The target is the PadR family transcriptional regulator PadR from Sphingobacteriaceae.

Target sequence: MEELLKNWQVQINKGFYPYIILKSLISRKQYGYSLIVSINDQMGLNVSEGTIYPILIRLNEIGLINSEWVERKSGIPRKYYELSENGMKTIEHMEFLIEGYVKQMKQIS

Starting nanobody, numbered sequentially along its chain: QVQLQESGGGLVQAGGSLRLSCAASGSTSGILAMGWYRQAPGKQREFVAISDITDSYNAGSVKGRFTISRDNAKNTVYLQMNSLEPEDTAVYYCNVQIMGPDYWGQGTQVTVSA

A model of the two together, with the target as the first chain:
């Protein structure tokens, strides 16, 4: 029972990471480390770079986020990610789908 | 624990070319980016180039002359240096960016003679 719910939650999170990443970029652009920390803090998760970076690469490839190298005076350049116009539109569509799904599932008898 | 092995430095005449390489080993699964810095005598260490799995970025001072490339399967980064000038003389350091502390190589000397 506890093991079933834990495994189920893992599968749910897997499907939501693209949405969570896009949502986390609404307020400001972020570099990879700060994004992972922000997701873990807000969601109470412990996701790794190995989970998040492949998704970032895919979202960039399909044009939902953009990336840019930014030079730092005293450090290594950091790659920043920001939401594209298509990314913002996609968040809205994802939210519509999520709300619809919950409503439909509650009607199952 | 990332270990870095740099190679390819040496003495070259002005106008010549060199190719530096840096191979990362050990706990490499968390590597986000690999790059090159240099430090000339009496100067501060300066950024040269960086690459991640998807793209790269060069400092303006070497734009058009230096090209960074990466072999992701080998966790190896290369710096192709063309049209070398005496002011490119420096120790070139490999740097590996992970989530947390960076790792630095020991450096490889590049000397460009007039």
């Amino acid at each position: 029972m506890e093991e079933l719910l834990k495994n189920w939650q893992v599968q749910i999170n897997k499907g939501f990471y693209p949405y969570i990443i896009l949502k986390s970029l609404i307020s400001r652009k972020q570099y990879g480390y700060s994004l992972i920390v922000s997701i873990n803090d807000q969601m109470g998760l412990n996701v790794s770079e190995g989970t998040i970076y492949p998704i970032l690469i895919r979202l960039n490839e399909i044009g939902l986020i953009n990336s840019e190298w930014v030079e730092r005076k005293s450090g290594i350049p950091r790659k920043y990610y920001e939401l594209s116009e298509n990314g913002m539109k996609t968040i809205e569509h994802m939210e519509f789908l999520i709300e619809g799904y919950v409503k439909q599932m509650k009607q199952i008898s | 624990q990332v270990q870095l092995q740099e190679s390819g430095g040496g003495l070259v005449q002005a106008g010549g070319s060199l190719r530096l390489s840096c191979a990362a080993s050990g706990s490499t699964s968390g590597i986000l980016a690999m790059g090159w810095y240099r430090q000339a005598p009496g100067k501060q260490r300066e950024f040269v180039a960086i690459s991640d799995i998807t793209d790269s970025y060069n400092a303006g001072s070497v734009k058009g002359r230096f090209t960074i490339s990466r072999d992701n399967a080998k966790n190896t980064v290369y710096l192709q240096m063309n049209s070398l000038e005496p002011e490119d003389t420096a120790v070139y350091y490999c740097n590996v960016q992970i989530m947390g502390p960076d790792y630095w190589g020991q450096g490889t000397q590049v000397t460009v003679s007039a």

Every structure and effect described here comes from computational prediction, not from measurement.

Would L32K, T54A, Y57N and D102E together mature the nanobody's affinity? No, they erode predicted affinity. In the starting design, L32 in CDR1 rests on target E49 and Y53, and D102 in CDR3 on target I76. In CDR2, T54 and Y57 hydrogen-bond to target K79 and E71, respectively. The variant cannot be placed reliably, so it is unclear which substitution does the harm.

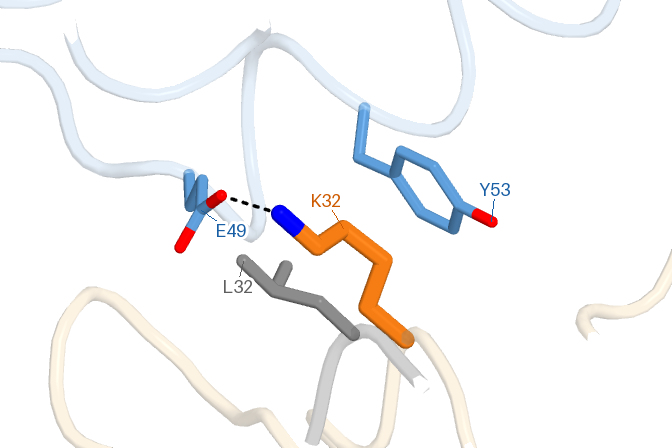
L32K near target E49 and Y53, with the old side chain gray, the new one orange and target residues blue. Only one of the repeated predictions is pictured each time, with dashes for its possible hydrogen bonds; some don't hold up in repeat predictions, and the text doesn't count them.

Would L32I in CDR1 and M99R in CDR3 make the nanobody bind any differently? No, predicted binding is essentially the same, and the start remains the running best. Isoleucine, hydrophobic like leucine, keeps the packing on target E49 and Y53. Arginine retains methionine's contact with target E49 but gives up Y33 and I36.

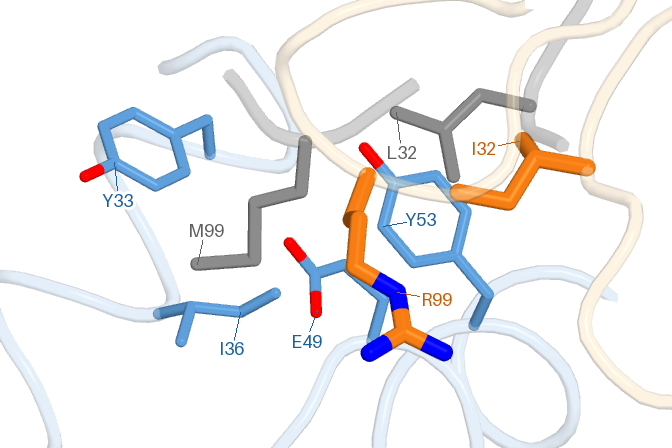
M99R and L32I with target Y33, I36, E49 and Y53.

Is binding preserved with T54A in CDR2 and Q97E, M99R and P101K in CDR3? It is predicted to be preserved and greatly improved, making this the running best. E97 trades a hydrogen bond to the backbone of target P77 for a salt bridge with target R78, while R99 pairs with target E49. A54 loses threonine's hydrogen bond to target K79, and K101 makes no lasting contact. Matching charges plausibly explains the gain, though no substitution is tested alone.

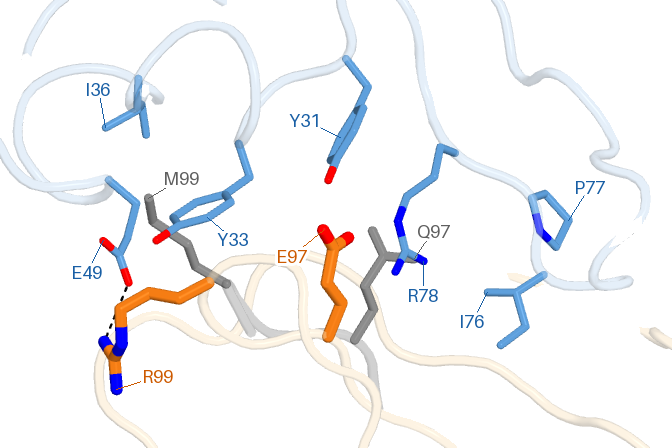
M99R and Q97E with target Y33, E49, P77 and R78.

Would D55S, Y57G, E97G and R99H count as affinity-maturing? No, predicted affinity falls sharply, and no dependable pose emerges. In CDR2, the variant removes the charge that pairs with target K79 and the ring that lies against target W69, E71 and P77. In CDR3, it replaces the salt-bridge partners of target R78 and E49. Losing so much together probably leaves too little to hold the complex.

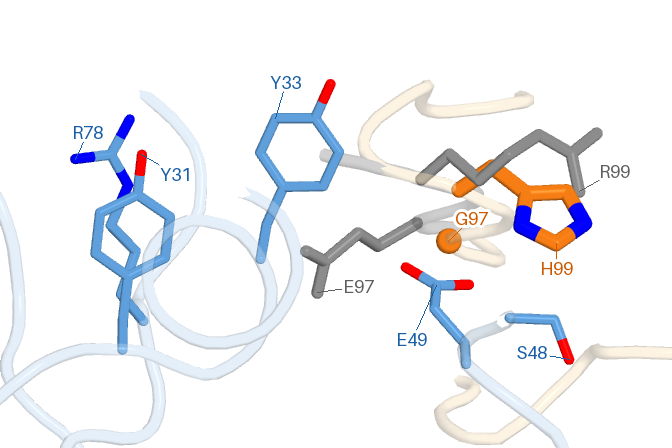
R99H and E97G near target Y33, E49 and R78.

Would D55N and G100P leave the nanobody binding differently from the running best? Yes, it is expected to bind far more weakly, with no settled position. Asparagine has nearly the shape of D55 in CDR2 but lacks the charge for a salt bridge with target K79. G100 in CDR3 hydrogen-bonds to target R78 through its backbone, which a rigid proline could distort. Either change may be responsible.

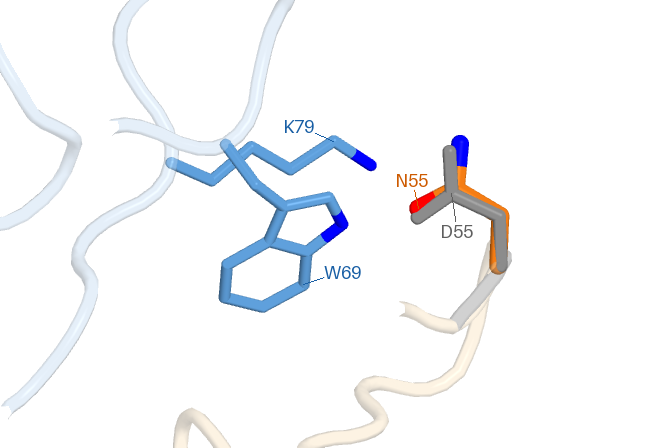
D55N laid onto the earlier design's pose, beside target W69 and K79.

Is binding preserved in the variant with G30Y, L32K, I50M and E97G? No, predicted binding is much reduced, and the new contacts are uncertain. In CDR1, a large ring replaces a glycine beside target E49, and a charge replaces the leucine on target Y53. The variant also alters I50, which sits on target W69 and P77, and removes the CDR3 acid paired with target R78.

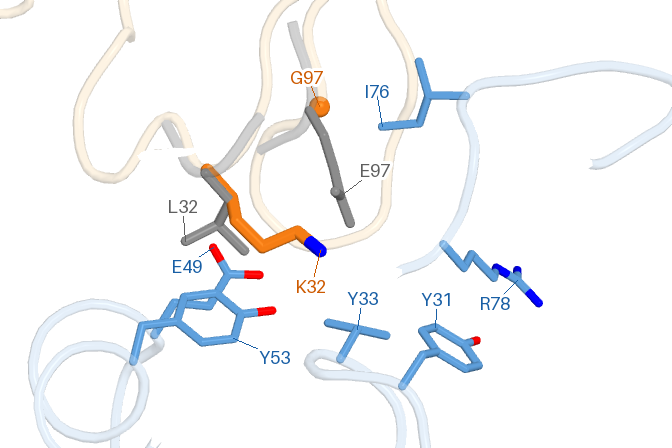
L32K and E97G near target E49, Y53 and R78.

Would A33D in CDR1 and I53L in CDR2 mature affinity? Yes, predicted affinity rises, and both are carried forward. Alanine only grazes target W69, whereas aspartate forms a salt bridge with target R78, which appears to welcome another acidic partner. Position 53 shifts its packing from target I57 to target Y53, and the neighboring binder residue A54 takes up the contact with I57.

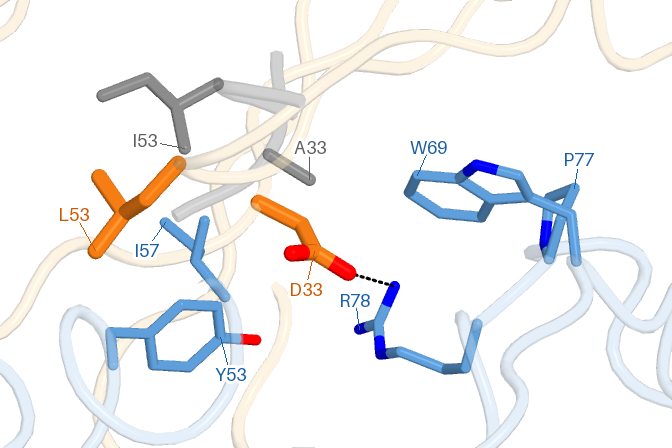
A33D and I53L with target Y53, I57, W69 and R78.

Would L53Y and D55F, both in CDR2, change how the nanobody binds? Yes, it is predicted to bind more weakly. The tyrosine spreads over target E49, G50 and Y53, and the phenylalanine lies against target I57 and K79. However, D55's hydrogen bond to target W69 disappears, and target K79 loses its salt bridges to both D55 and D52. Extra packing seems a poor exchange for those polar bonds.

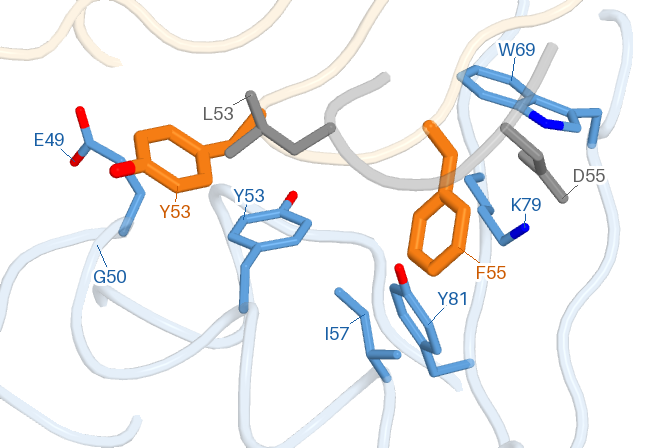
D55F and L53Y with target E49, Y53, I57, W69 and K79.

Does binding hold up with I50M and D55W in CDR2 and E97W and R99M in CDR3? No, it drops steeply in the prediction, which finds no convincing arrangement. Bulky, neutral tryptophans replace acids paired with target K79 and R78. That probably spoils the charge match, although the methionines may contribute.

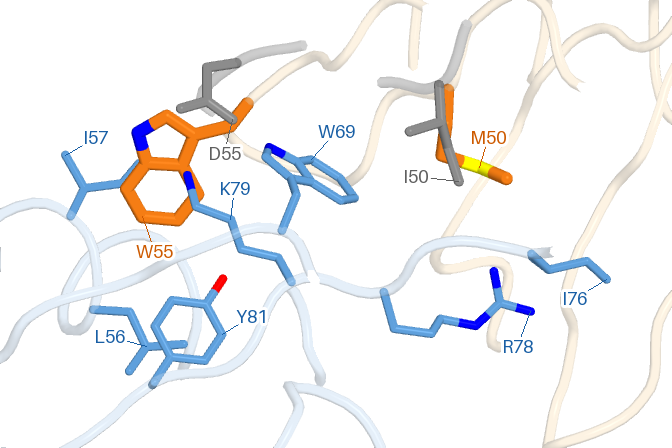
D55W and I50M near target W69, R78 and K79.

Would D33S with S56D be an affinity-maturing change? No, it erodes computed affinity. Serine in CDR1 loses the salt bridge with target R78 and finds no steady replacement. Position 56 in CDR2 only brushes target W69 before and after. Net charge is unchanged, which suggests that an acid helps only where it can reach a partner.

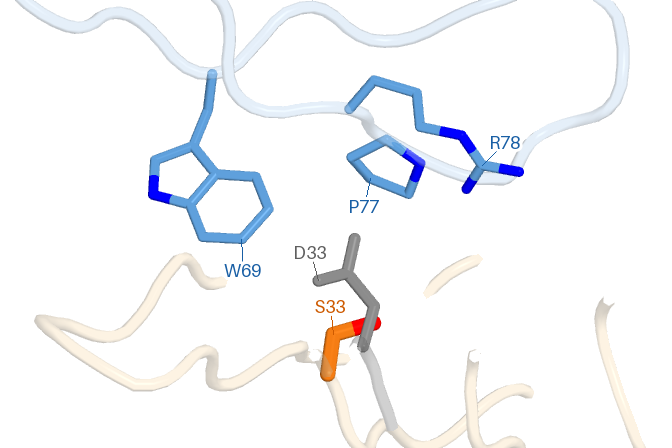
D33S with target W69, P77 and R78.

Would D33L, I50E, Y57R and R99N alter binding? Yes, modelled binding is far weaker, and the pose is unresolved. CDR1 loses its acid for target R78, and CDR3 loses the arginine resting on target Y33. In CDR2, charged side chains replace those covering target W69 and P77, a largely nonpolar patch that probably suits them poorly.

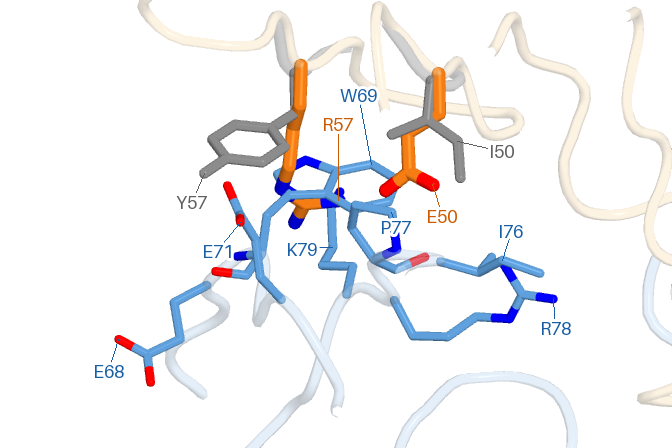
Y57R and I50E laid onto the earlier design's pose, near target W69, E71 and P77.

Is binding preserved with A54Y in CDR2 and N95W in CDR3? No, it is predicted to be greatly reduced. Tyrosine keeps alanine's contact with target I57, and tryptophan settles on target I76, which asparagine hardly reaches. Yet binder D102 and W104 come away from I76, and E97 stops packing against target R78. The added bulk may displace existing contacts.

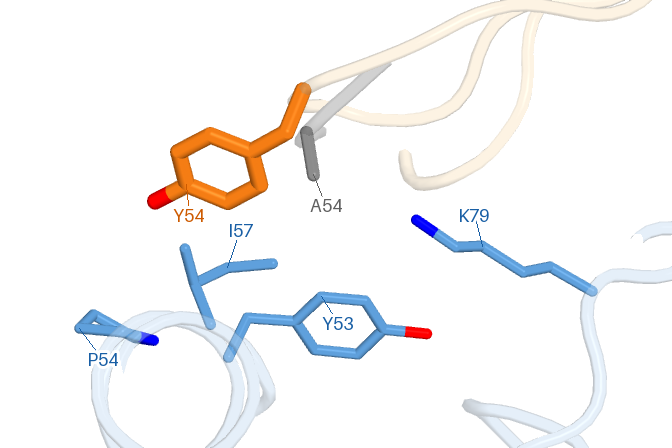
A54Y with target Y53, P54, I57 and K79.

Would the reversions D33A and R99M mature affinity? No, they severely erode predicted affinity. Methionine in CDR3 still lies against target Y33, but alanine in CDR1 cannot pair with target R78. That arginine also loses its salt bridge with binder D102 and its packing with E97, so a disrupted network around it is a likely cause.

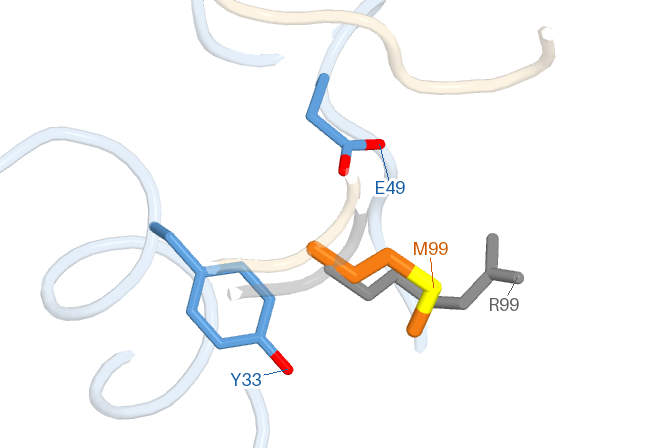
R99M with target Y33 and E49.

Would L32I in CDR1 and I98R in CDR3 make the nanobody bind differently from the running best? Yes, it is predicted to bind more strongly, and this variant becomes the running best. Isoleucine touches target Y33, E49 and Y53, as leucine does. Neither residue at position 98 makes steady contact, and E97 loses its salt bridge with target R78. The contacts do not explain this gain.

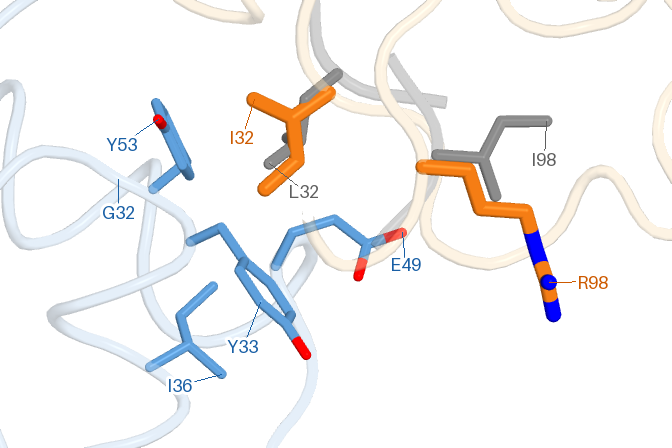
L32I and I98R with target Y33, E49 and Y53.

Does binding survive L53I in CDR2 and G100L in CDR3 intact? No, computed binding is far lower. Leucine at 53 lies against target E49 and Y53, whereas isoleucine, branching closer to the backbone, only skims the tyrosine. L100 gains packing on target Y31 and Y33, but the loop may need glycine's flexibility. The two effects cannot be separated.

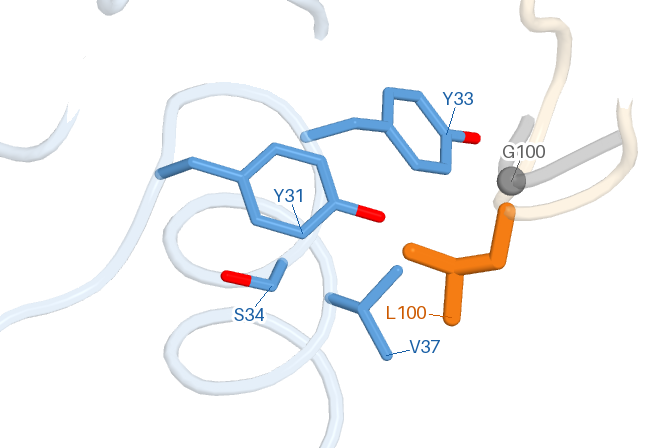
G100L with target Y31, Y33, S34 and V37.

Would I32R and D33G, both in CDR1, be considered affinity-maturing? No, predicted affinity declines. Arginine keeps contact with target Y53 but loses Y33 and E49, and glycine gives up the salt bridge with target R78. New packing on target I76 by binder I50, N95 and E97 apparently does not compensate.

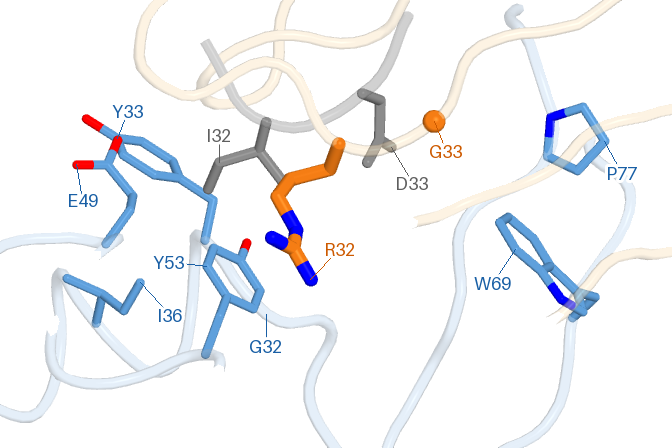
I32R and D33G with target Y33, E49 and Y53.

The best design overall carries L32I, A33D, I53L, T54A, Q97E, I98R, M99R and P101K. Its interface is confidently modelled, and it is predicted to bind far better than the start.

Final sequence: QVQLQESGGGLVQAGGSLRLSCAASGSTSGIIDMGWYRQAPGKQREFVAISDLADSYNAGSVKGRFTISRDNAKNTVYLQMNSLEPEDTAVYYCNVERRGKDYWGQGTQVTVSA

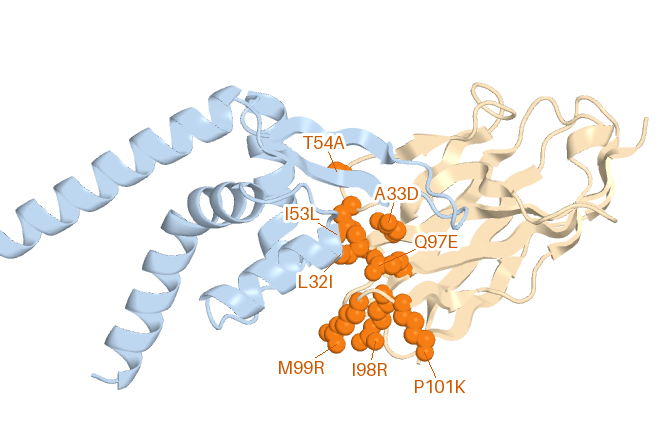
The final complex, with the target pale blue, the binder pale orange and side chains that differ from the start as orange spheres.

The predictions favor acids placed against the target's strand residues R78 and K79. Binder D33 and D102 form salt bridges with R78, with E97 packed alongside, while D52 and D55 pair with K79. Every variant that replaces D33, D55 or E97 fares worse, though always in company with other substitutions.

Around these charges, the predictions favor hydrophobic and aromatic packing. Binder I50 and Y57 cover target W69 and P77, and framework Y37, F47 and W104 gather around the target's I76–P77 loop. On the target's helices, they favor leucine or isoleucine at binder position 32 and leucine at 53 against target E49 and Y53, a small alanine at 54 against target I57, and arginine at 99 against target Y33.

They argue, on the evidence of combined substitutions, against charges at binder positions 32, 50 and 57, large rings at 54, 55 and 95, and replacing G100. Added packing repeatedly fails to improve predicted binding when existing contacts, especially those with target R78 and K79, are lost along the way.